Side chains at the interface of a minibinder and a tail assembly chaperone

The target is a tail assembly chaperone from Ceetrepovirus, or possibly one domain of it. Its binding site is mostly helical and combines a lysine-rich N-terminal stretch, a central patch of hydrophobic and polar side chains, and an acidic helix nearer the C-terminus. An 82-residue minibinder meets this surface with two helices.

Target sequence: MAKFEDMLTKAQARAKASKKNKEPFVIEIEGETYSIDYPDAQAYLEMSTLDESEILQQMKVVFRNNPRAFNALMRSLAGQPAEVIEVVLDEMFAFWNDDSLAQPGKSKA

Starting binder: SPELARLEAREEALEEILEVLFDMADEVEAQMEEIKASKKLSQEEKRKEIRKLMLEEFKIDRLIAESLMRLRDTRIAIARAQ

Predicted structure:
Amino acid sequence: MAKFEDMLTKAQARAKASKKNKEPFVIEIEGETYSIDYPDAQAYLEMSTLDESEILQQMKVVFRNNPRAFNALMRSLAGQPAEVIEVVLDEMFAFWNDDSLAQPGKSKA
Amino acid sequence: SPELARLEAREEALEEILEVLFDMADEVEAQMEEIKASKKLSQEEKRKEIRKLMLEEFKIDRLIAESLMRLRDTRIAIARAQ
């Protein structure tokens, strides 16, 4: 009856086998360089309440520890369609999910 | 006792839920690999689909963590009721 230990072991093995790139995402916005950390436990909790259409809320969660970067990004995107913001999120998540989808690491304003 | 029987039923239900959650997580990972290997999708389309799947994985991982905590608490309660 040691199913809990089996479940815990399976969860630990899953985390260890993760291929996620947990390096910070580095972005240059209007000449300034910002480093955006991989989502932590609080970010996981907040993300679990959002769906894919809630682009600005996802952005706020991801930039939670970097409000200067968030404000700079929003200023640089002022007047642009929401799809441009989504592209930034897509690039960040691809960076964290899989090195095989490697991006040049170049920022877009 | 009725309390012990109720706790043991909850323990079994949580274990079954966790098995389902692990299967769901495995499926999401398999879908990510299919997206990465696709010859039909552009790089932009792949990134968008990967973000959608990562959001789903966040939800599943949270449910696993919550279910493990509830399972641990249930096992403690069972030990105290014996």

Nothing here is measured in a lab: the structures are computed, and each effect is judged from the predicted interface. Each variant is compared with the parent sequence, the best design so far, and replaces it only where stated. Mutated residues belong to the binder, and the residues they touch belong to the target.

1. In M32->E/R62->V, the original methionine on helix 1 only grazes N97, and the arginine on helix 2 rests against L45 and S48. According to the model, the pair likely enhances binding greatly. E32 forms a salt bridge with K20 and a hydrogen bond with N97, while V62 fits against Y44, L45 and S48. Either charge pairing or compact hydrophobic packing could be responsible. This variant becomes the parent sequence.

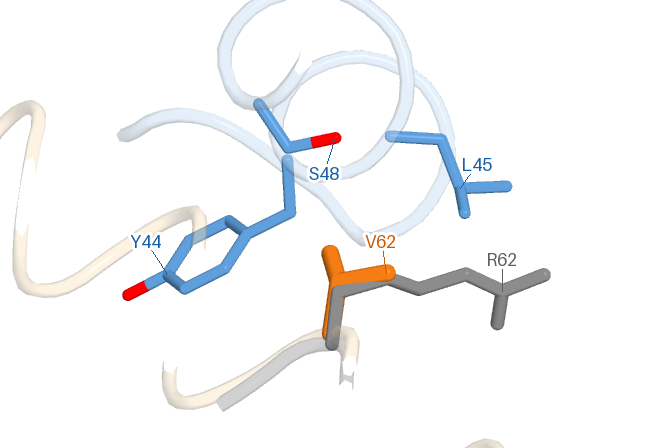
R62->V beside target Y44, L45 and S48, with the old side chain gray, the new one orange and target residues blue. Throughout, dashed lines are the polar contacts of just the one model drawn; the text counts only contacts that most of the models share.

2. F22->M/D61->P replaces a helix 1 ring lying across M7, K10 and A11, and a helix 2 aspartate touching Y44. Relative to the parent sequence, it is predicted to bind far worse. M22 loses M7, while P61 keeps Y44. Reduced packing may contribute, as may proline, which cannot donate a helical backbone hydrogen bond.

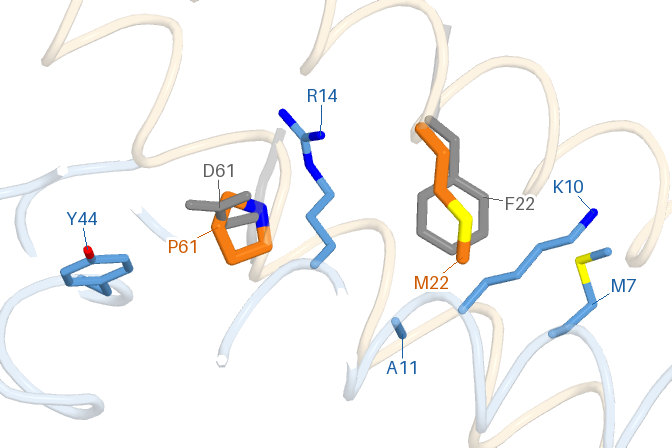
F22->M/D61->P with target M7, K10, A11, R14 and Y44.

3. E29->W/M54->Q changes a helix 1 glutamate paired with R14 and a helix 2 methionine nestled against K20, F93 and N97. Swapped into the parent sequence, these mutations impair predicted binding. W29 touches R14, A17 and S18, and Q54 hydrogen-bonds to N97, but binder E32 loses K20. Lost salt bridges, or a polar amide beside F93, may explain the decline.

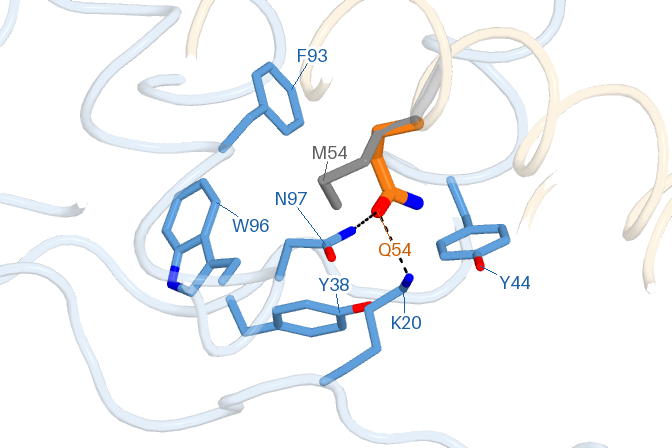
M54->Q among target K20, F93, W96 and N97.

4. E32->M/K48->R alters the glutamate holding K20 and N97, and a helix 2 lysine paired with E86. The variant shows essentially unchanged binding in the model. M32 gives up its polar bonds, while R48 bridges both E86 and D90. A loss and a gain may cancel, or both may be small.

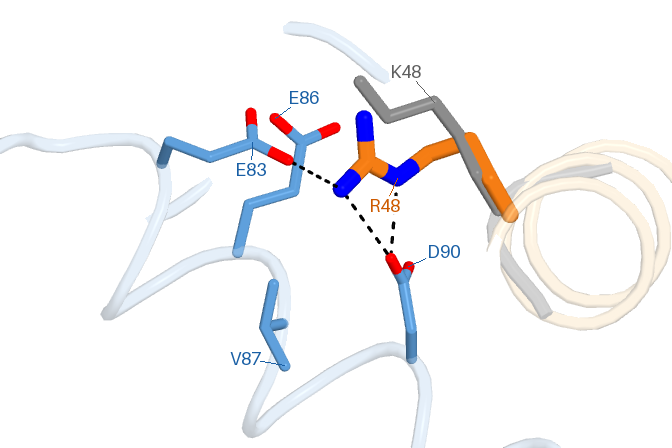
K48->R near target E86, V87 and D90.

5. E19->P/R75->K changes a helix 1 contact with M7 and a helix 2 contact with F4. The model suggests that this has little effect on binding. Both new residues keep those partners. Proline usually strains a helix, and the contacts do not explain its tolerance here.

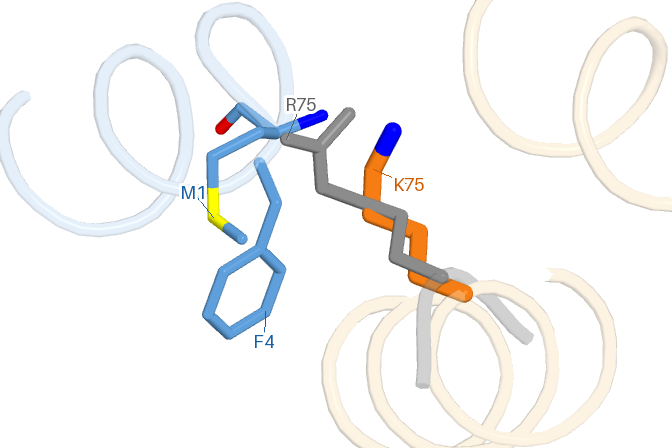
R75->K beside target M1 and F4.

6. E15->V/K48->R replaces a helix 1 glutamate resting on K3 and the lysine paired with E86. Compared with the parent sequence, it is expected to bind far better. V15 reaches both K3 and M7, R48 bridges E86 and D90, and binder E11 now touches K3. Valine plausibly adds hydrophobic contact, while arginine's broad charged group can span two carboxylates. Both mutations are carried forward into the new parent sequence.

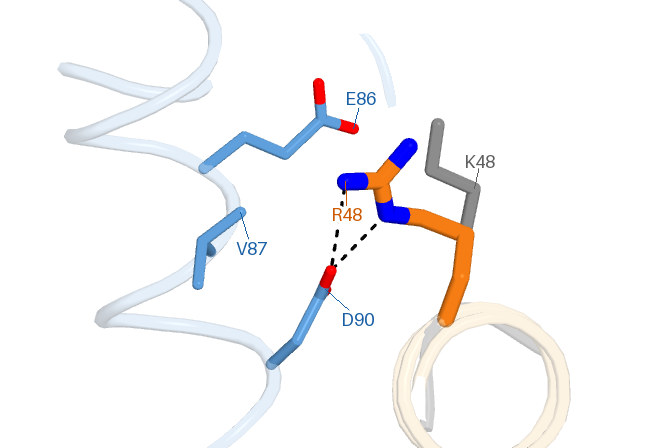
K48->R facing target E86, V87 and D90.

7. R51->L/R72->K changes two helix 2 arginines. R51 pairs with E86 and D90, hydrogen-bonds to Q58 and the E52 backbone, and lies against L89 and F93; R72 touches F4. In the parent sequence, the change severely impairs modelled binding. K72 retains F4, but L51 keeps only L89 and F93, so the missing polar network is the likelier cause.

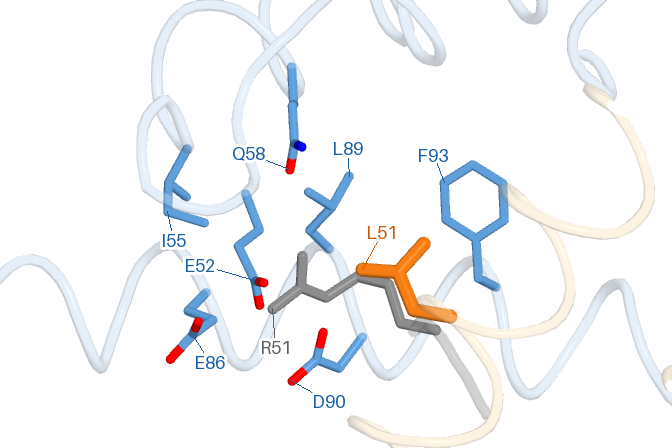
R51->L among target E52, Q58, E86, L89, D90 and F93.

8. R48->K/L55->M alters the arginine spanning E86 and D90, and a helix 2 leucine touching E52 and Q58. The variant shows about the same predicted binding. K48 keeps only E86, while M55 meets M47, L50 and Q58. This hints that V15 matters more than R48 in variant 6, although methionine could be compensating here.

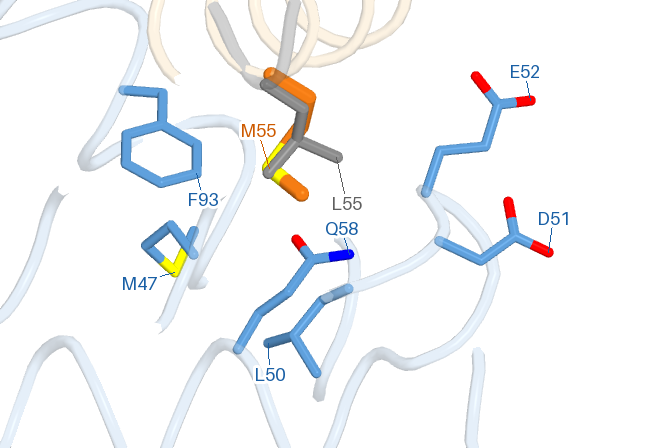
L55->M near target M47, L50, E52 and Q58.

9. F22->D/V62->N removes the ring that now covers K10, A11 and R14, and the valine against L45 and S48. By the model's account, this likely diminishes binding sharply. D22 forms salt bridges with K10 and R14 but loses A11, and N62 loses L45. The new charge pairs apparently cannot replace nonpolar packing.

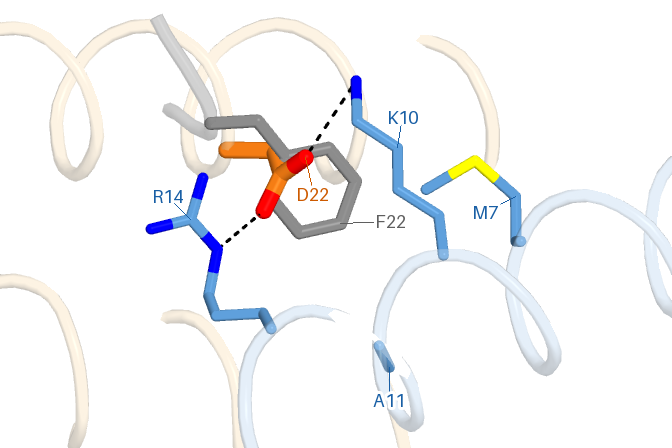
F22->D beside target M7, K10, A11 and R14.

10. L55->R/R75->M replaces the leucine against E52 and Q58, and an arginine that touches M1 and F4 and pairs with E5. Relative to the parent sequence, it probably binds worse in the model. R55 hydrogen-bonds to the L50 backbone while binder K59 loses that bond, and M75 gains K3 but loses E5. Crowded positive charges or the missing salt bridge may be responsible.

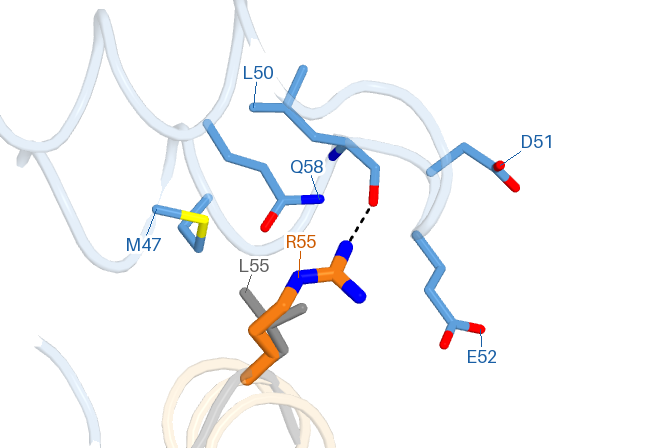
L55->R near target L50, E52 and Q58.

11. D26->P/D61->P replaces a helix 1 aspartate paired with R14 and the aspartate touching Y44. Placed in the parent sequence, the prolines impair predicted binding. Both still touch those partners, but the salt bridge at position 26 disappears, as do hydrogen bonds from binder K36 and K59 to the target backbone. Helix distortion is a plausible cause.

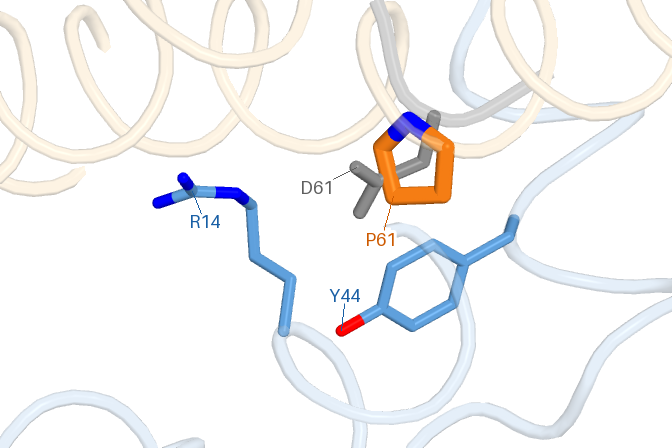
D61->P with target R14 and Y44.

12. L18->Y/R47->K changes a helix 1 leucine on M7 and a helix 2 arginine lying along D90, E91 and A94. The variant shows reduced binding in the model. Y18 adds a hydrogen bond to the M7 backbone and K47 a salt bridge with E91, though binder E11 loses K3. These contacts offer no clear explanation.

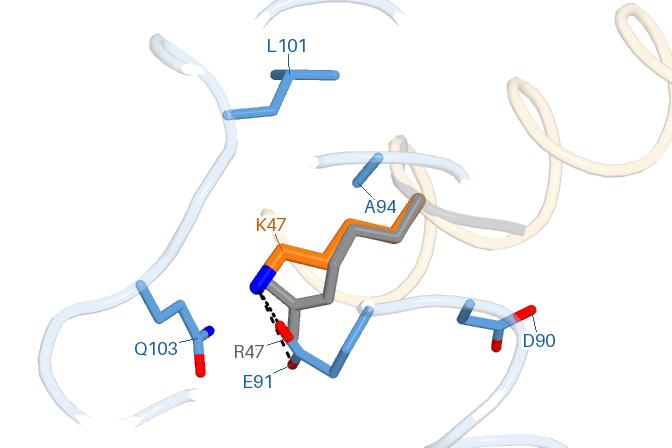
R47->K beside target D90, E91 and A94.

13. R47->Y/M54->L alters the same arginine along D90, E91 and A94, and the methionine against K20, F93 and N97. The prediction is that binding likely diminishes. Y47 keeps its neighbours, L54 loses K20, and binder E32 and K36 each lose a hydrogen bond to N97. The acidic patch may prefer a positive charge, or branched leucine may fit less well.

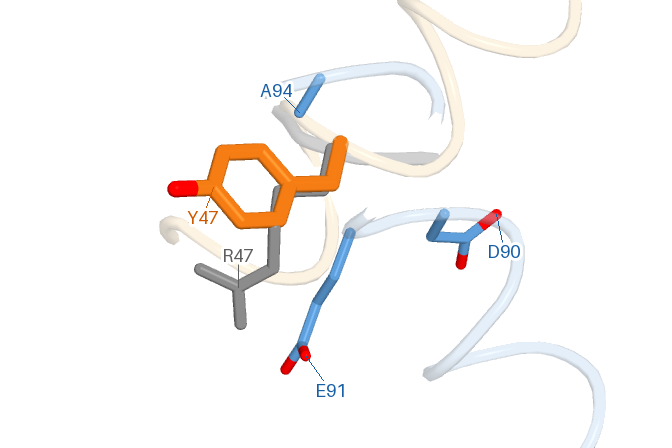
R47->Y against target D90, E91 and A94.

14. F22->W/E57->N changes the ring over K10, A11 and R14, and a helix 2 glutamate paired with K20. Against the parent sequence, it is predicted to bind far worse. W22 adds M7, but N57 hardly reaches K20, which also loses its bridge to binder E32. Leaving that target lysine unpaired may be costly, or tryptophan may be too bulky.

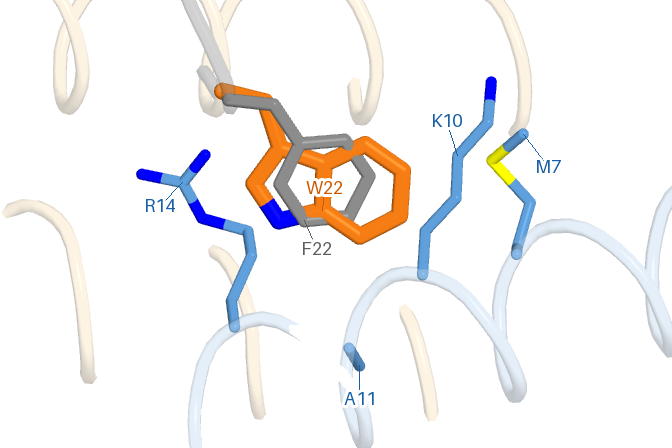
F22->W beside target M7, K10, A11 and R14.

15. M54->S/K59->T shortens the methionine against K20, F93 and N97, and a helix 2 lysine that touches S48 and hydrogen-bonds to the L50 backbone. Introduced into the parent sequence, the change greatly impairs computed binding. S54 only brushes F93 and N97, and T59 scarcely meets S48. Both seem too short to bridge the interface.

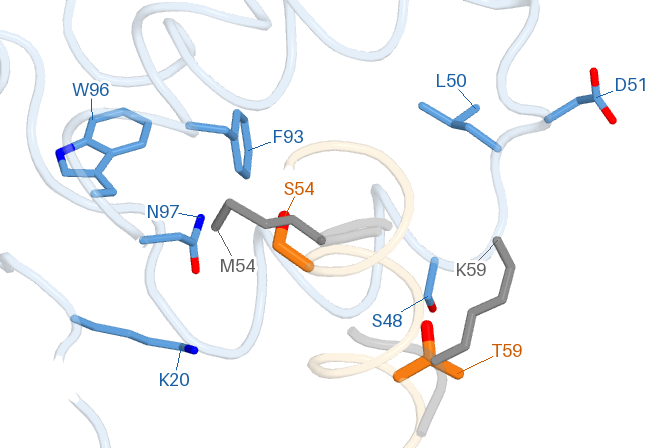
M54->S/K59->T with target K20, S48, L50, F93 and N97.

16. V62->R/R75->D changes the valine on L45 and S48, and the arginine contacting M1, F4 and E5. The variant shows roughly unchanged predicted binding. R62 keeps both partners and hydrogen-bonds to S48, while D75 loses E5 but bonds to the F4 backbone. Both positions appear permissive, which points toward E32 in variant 1 without isolating it.

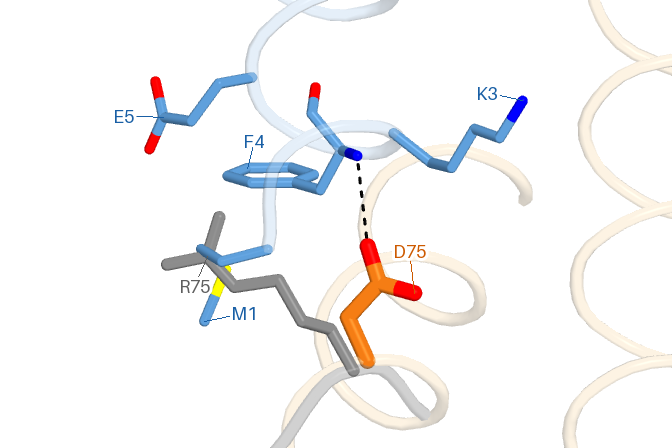
R75->D near target M1, K3, F4 and E5.

17. K36->Y/M54->H replaces a helix 1 lysine hydrogen-bonded to the side chain and backbone of N97, and the methionine against K20, F93 and N97. From what the model says, binding likely falls steeply. No reliable bound arrangement emerges, so new contacts cannot be assigned. Rigid rings may fit poorly where flexible chains surround target N97.

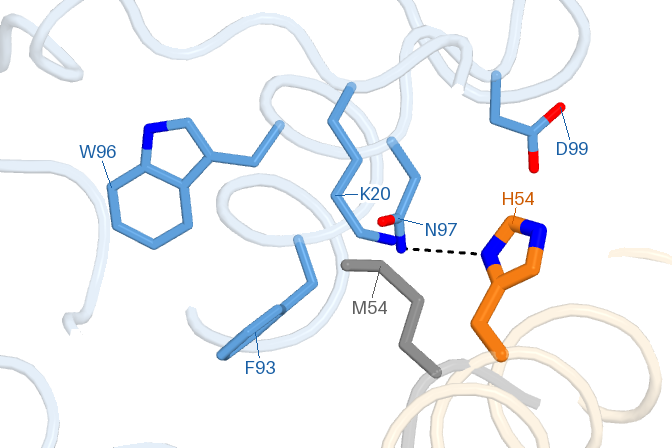
M54->H with target K20, F93, W96 and N97.

18. E11->D/K36->G trims a helix 1 glutamate paired with K3 and the lysine holding N97. Relative to the parent sequence, it is expected to bind worse. Neither replacement keeps a stable target contact, and binder E32 loses its bond to N97. Lost reach may be the cause, along with glycine's tendency to loosen helices.

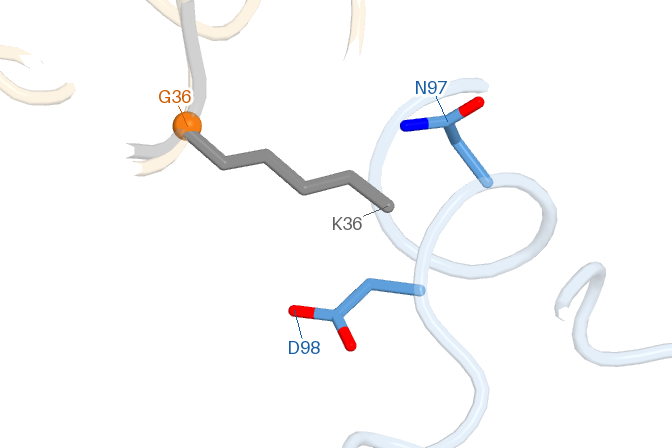
K36->G near target N97 and D98.

19. F22->Q/M54->F changes the ring over K10, A11 and R14, and the methionine against K20, F93 and N97. Swapped into the parent sequence, the pair strongly impairs predicted binding. Q22 loses A11, while F54 adds Y38 and W96, and binder K59 loses its bond to L50. Glutamine may cover the target helix poorly, or phenylalanine may crowd its site despite touching more residues.

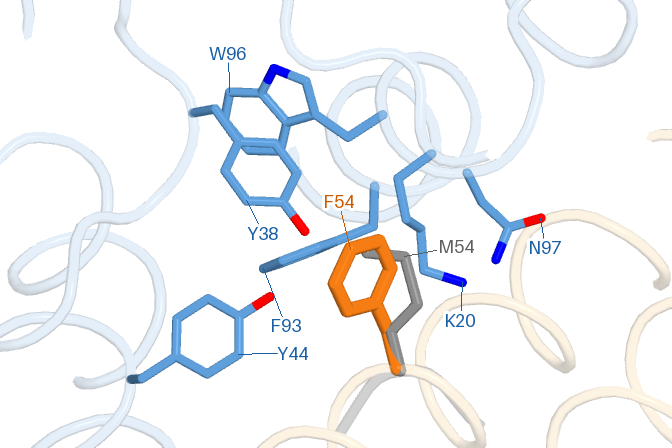
M54->F among target K20, Y38, F93, W96 and N97.

The best design overall is variant 6, which carries E15->V/M32->E/K48->R/R62->V. It has a confidently modelled interface and is predicted to bind far better than the starting binder.

Final binder: SPELARLEAREEALVEILEVLFDMADEVEAQEEEIKASKKLSQEEKRREIRKLMLEEFKIDVLIAESLMRLRDTRIAIARAQ

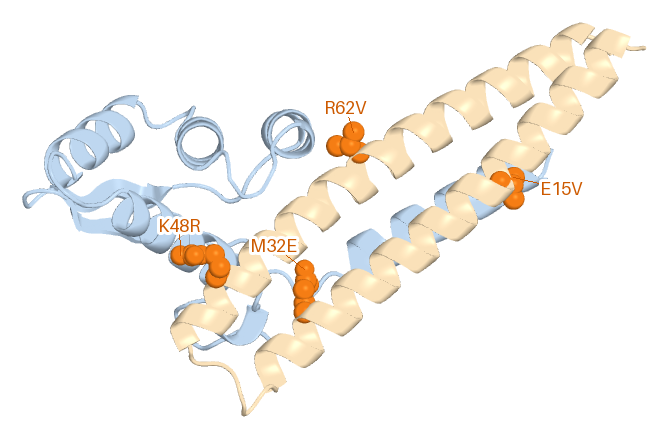
The final complex, with the target pale blue, the binder pale orange and side chains that differ from the start as orange spheres.

Because the mutations come in pairs, preferences at single positions remain inferences. On binder helix 1, the predictions favor nonpolar V15, L18 and F22 along the target's N-terminal helix, acidic side chains at 26, 29 and 32 facing target R14 and K20, and a lysine at 36 reaching target N97.

On binder helix 2, they favor positive charges at 47, 48 and especially 51, where arginine joins target E86, D90 and Q58. They also favor flexible M54 against target F93, E57 paired with target K20, and K59 reaching the backbone of target L50. Binder positions 19, 62 and 75 allow some variety, and 55 appears to accept leucine or methionine. The changes to avoid, by these predictions, are replacing binder F22 or M54, removing the charge at 51, shortening the side chains that reach polar partners, and placing proline at 26 or 61.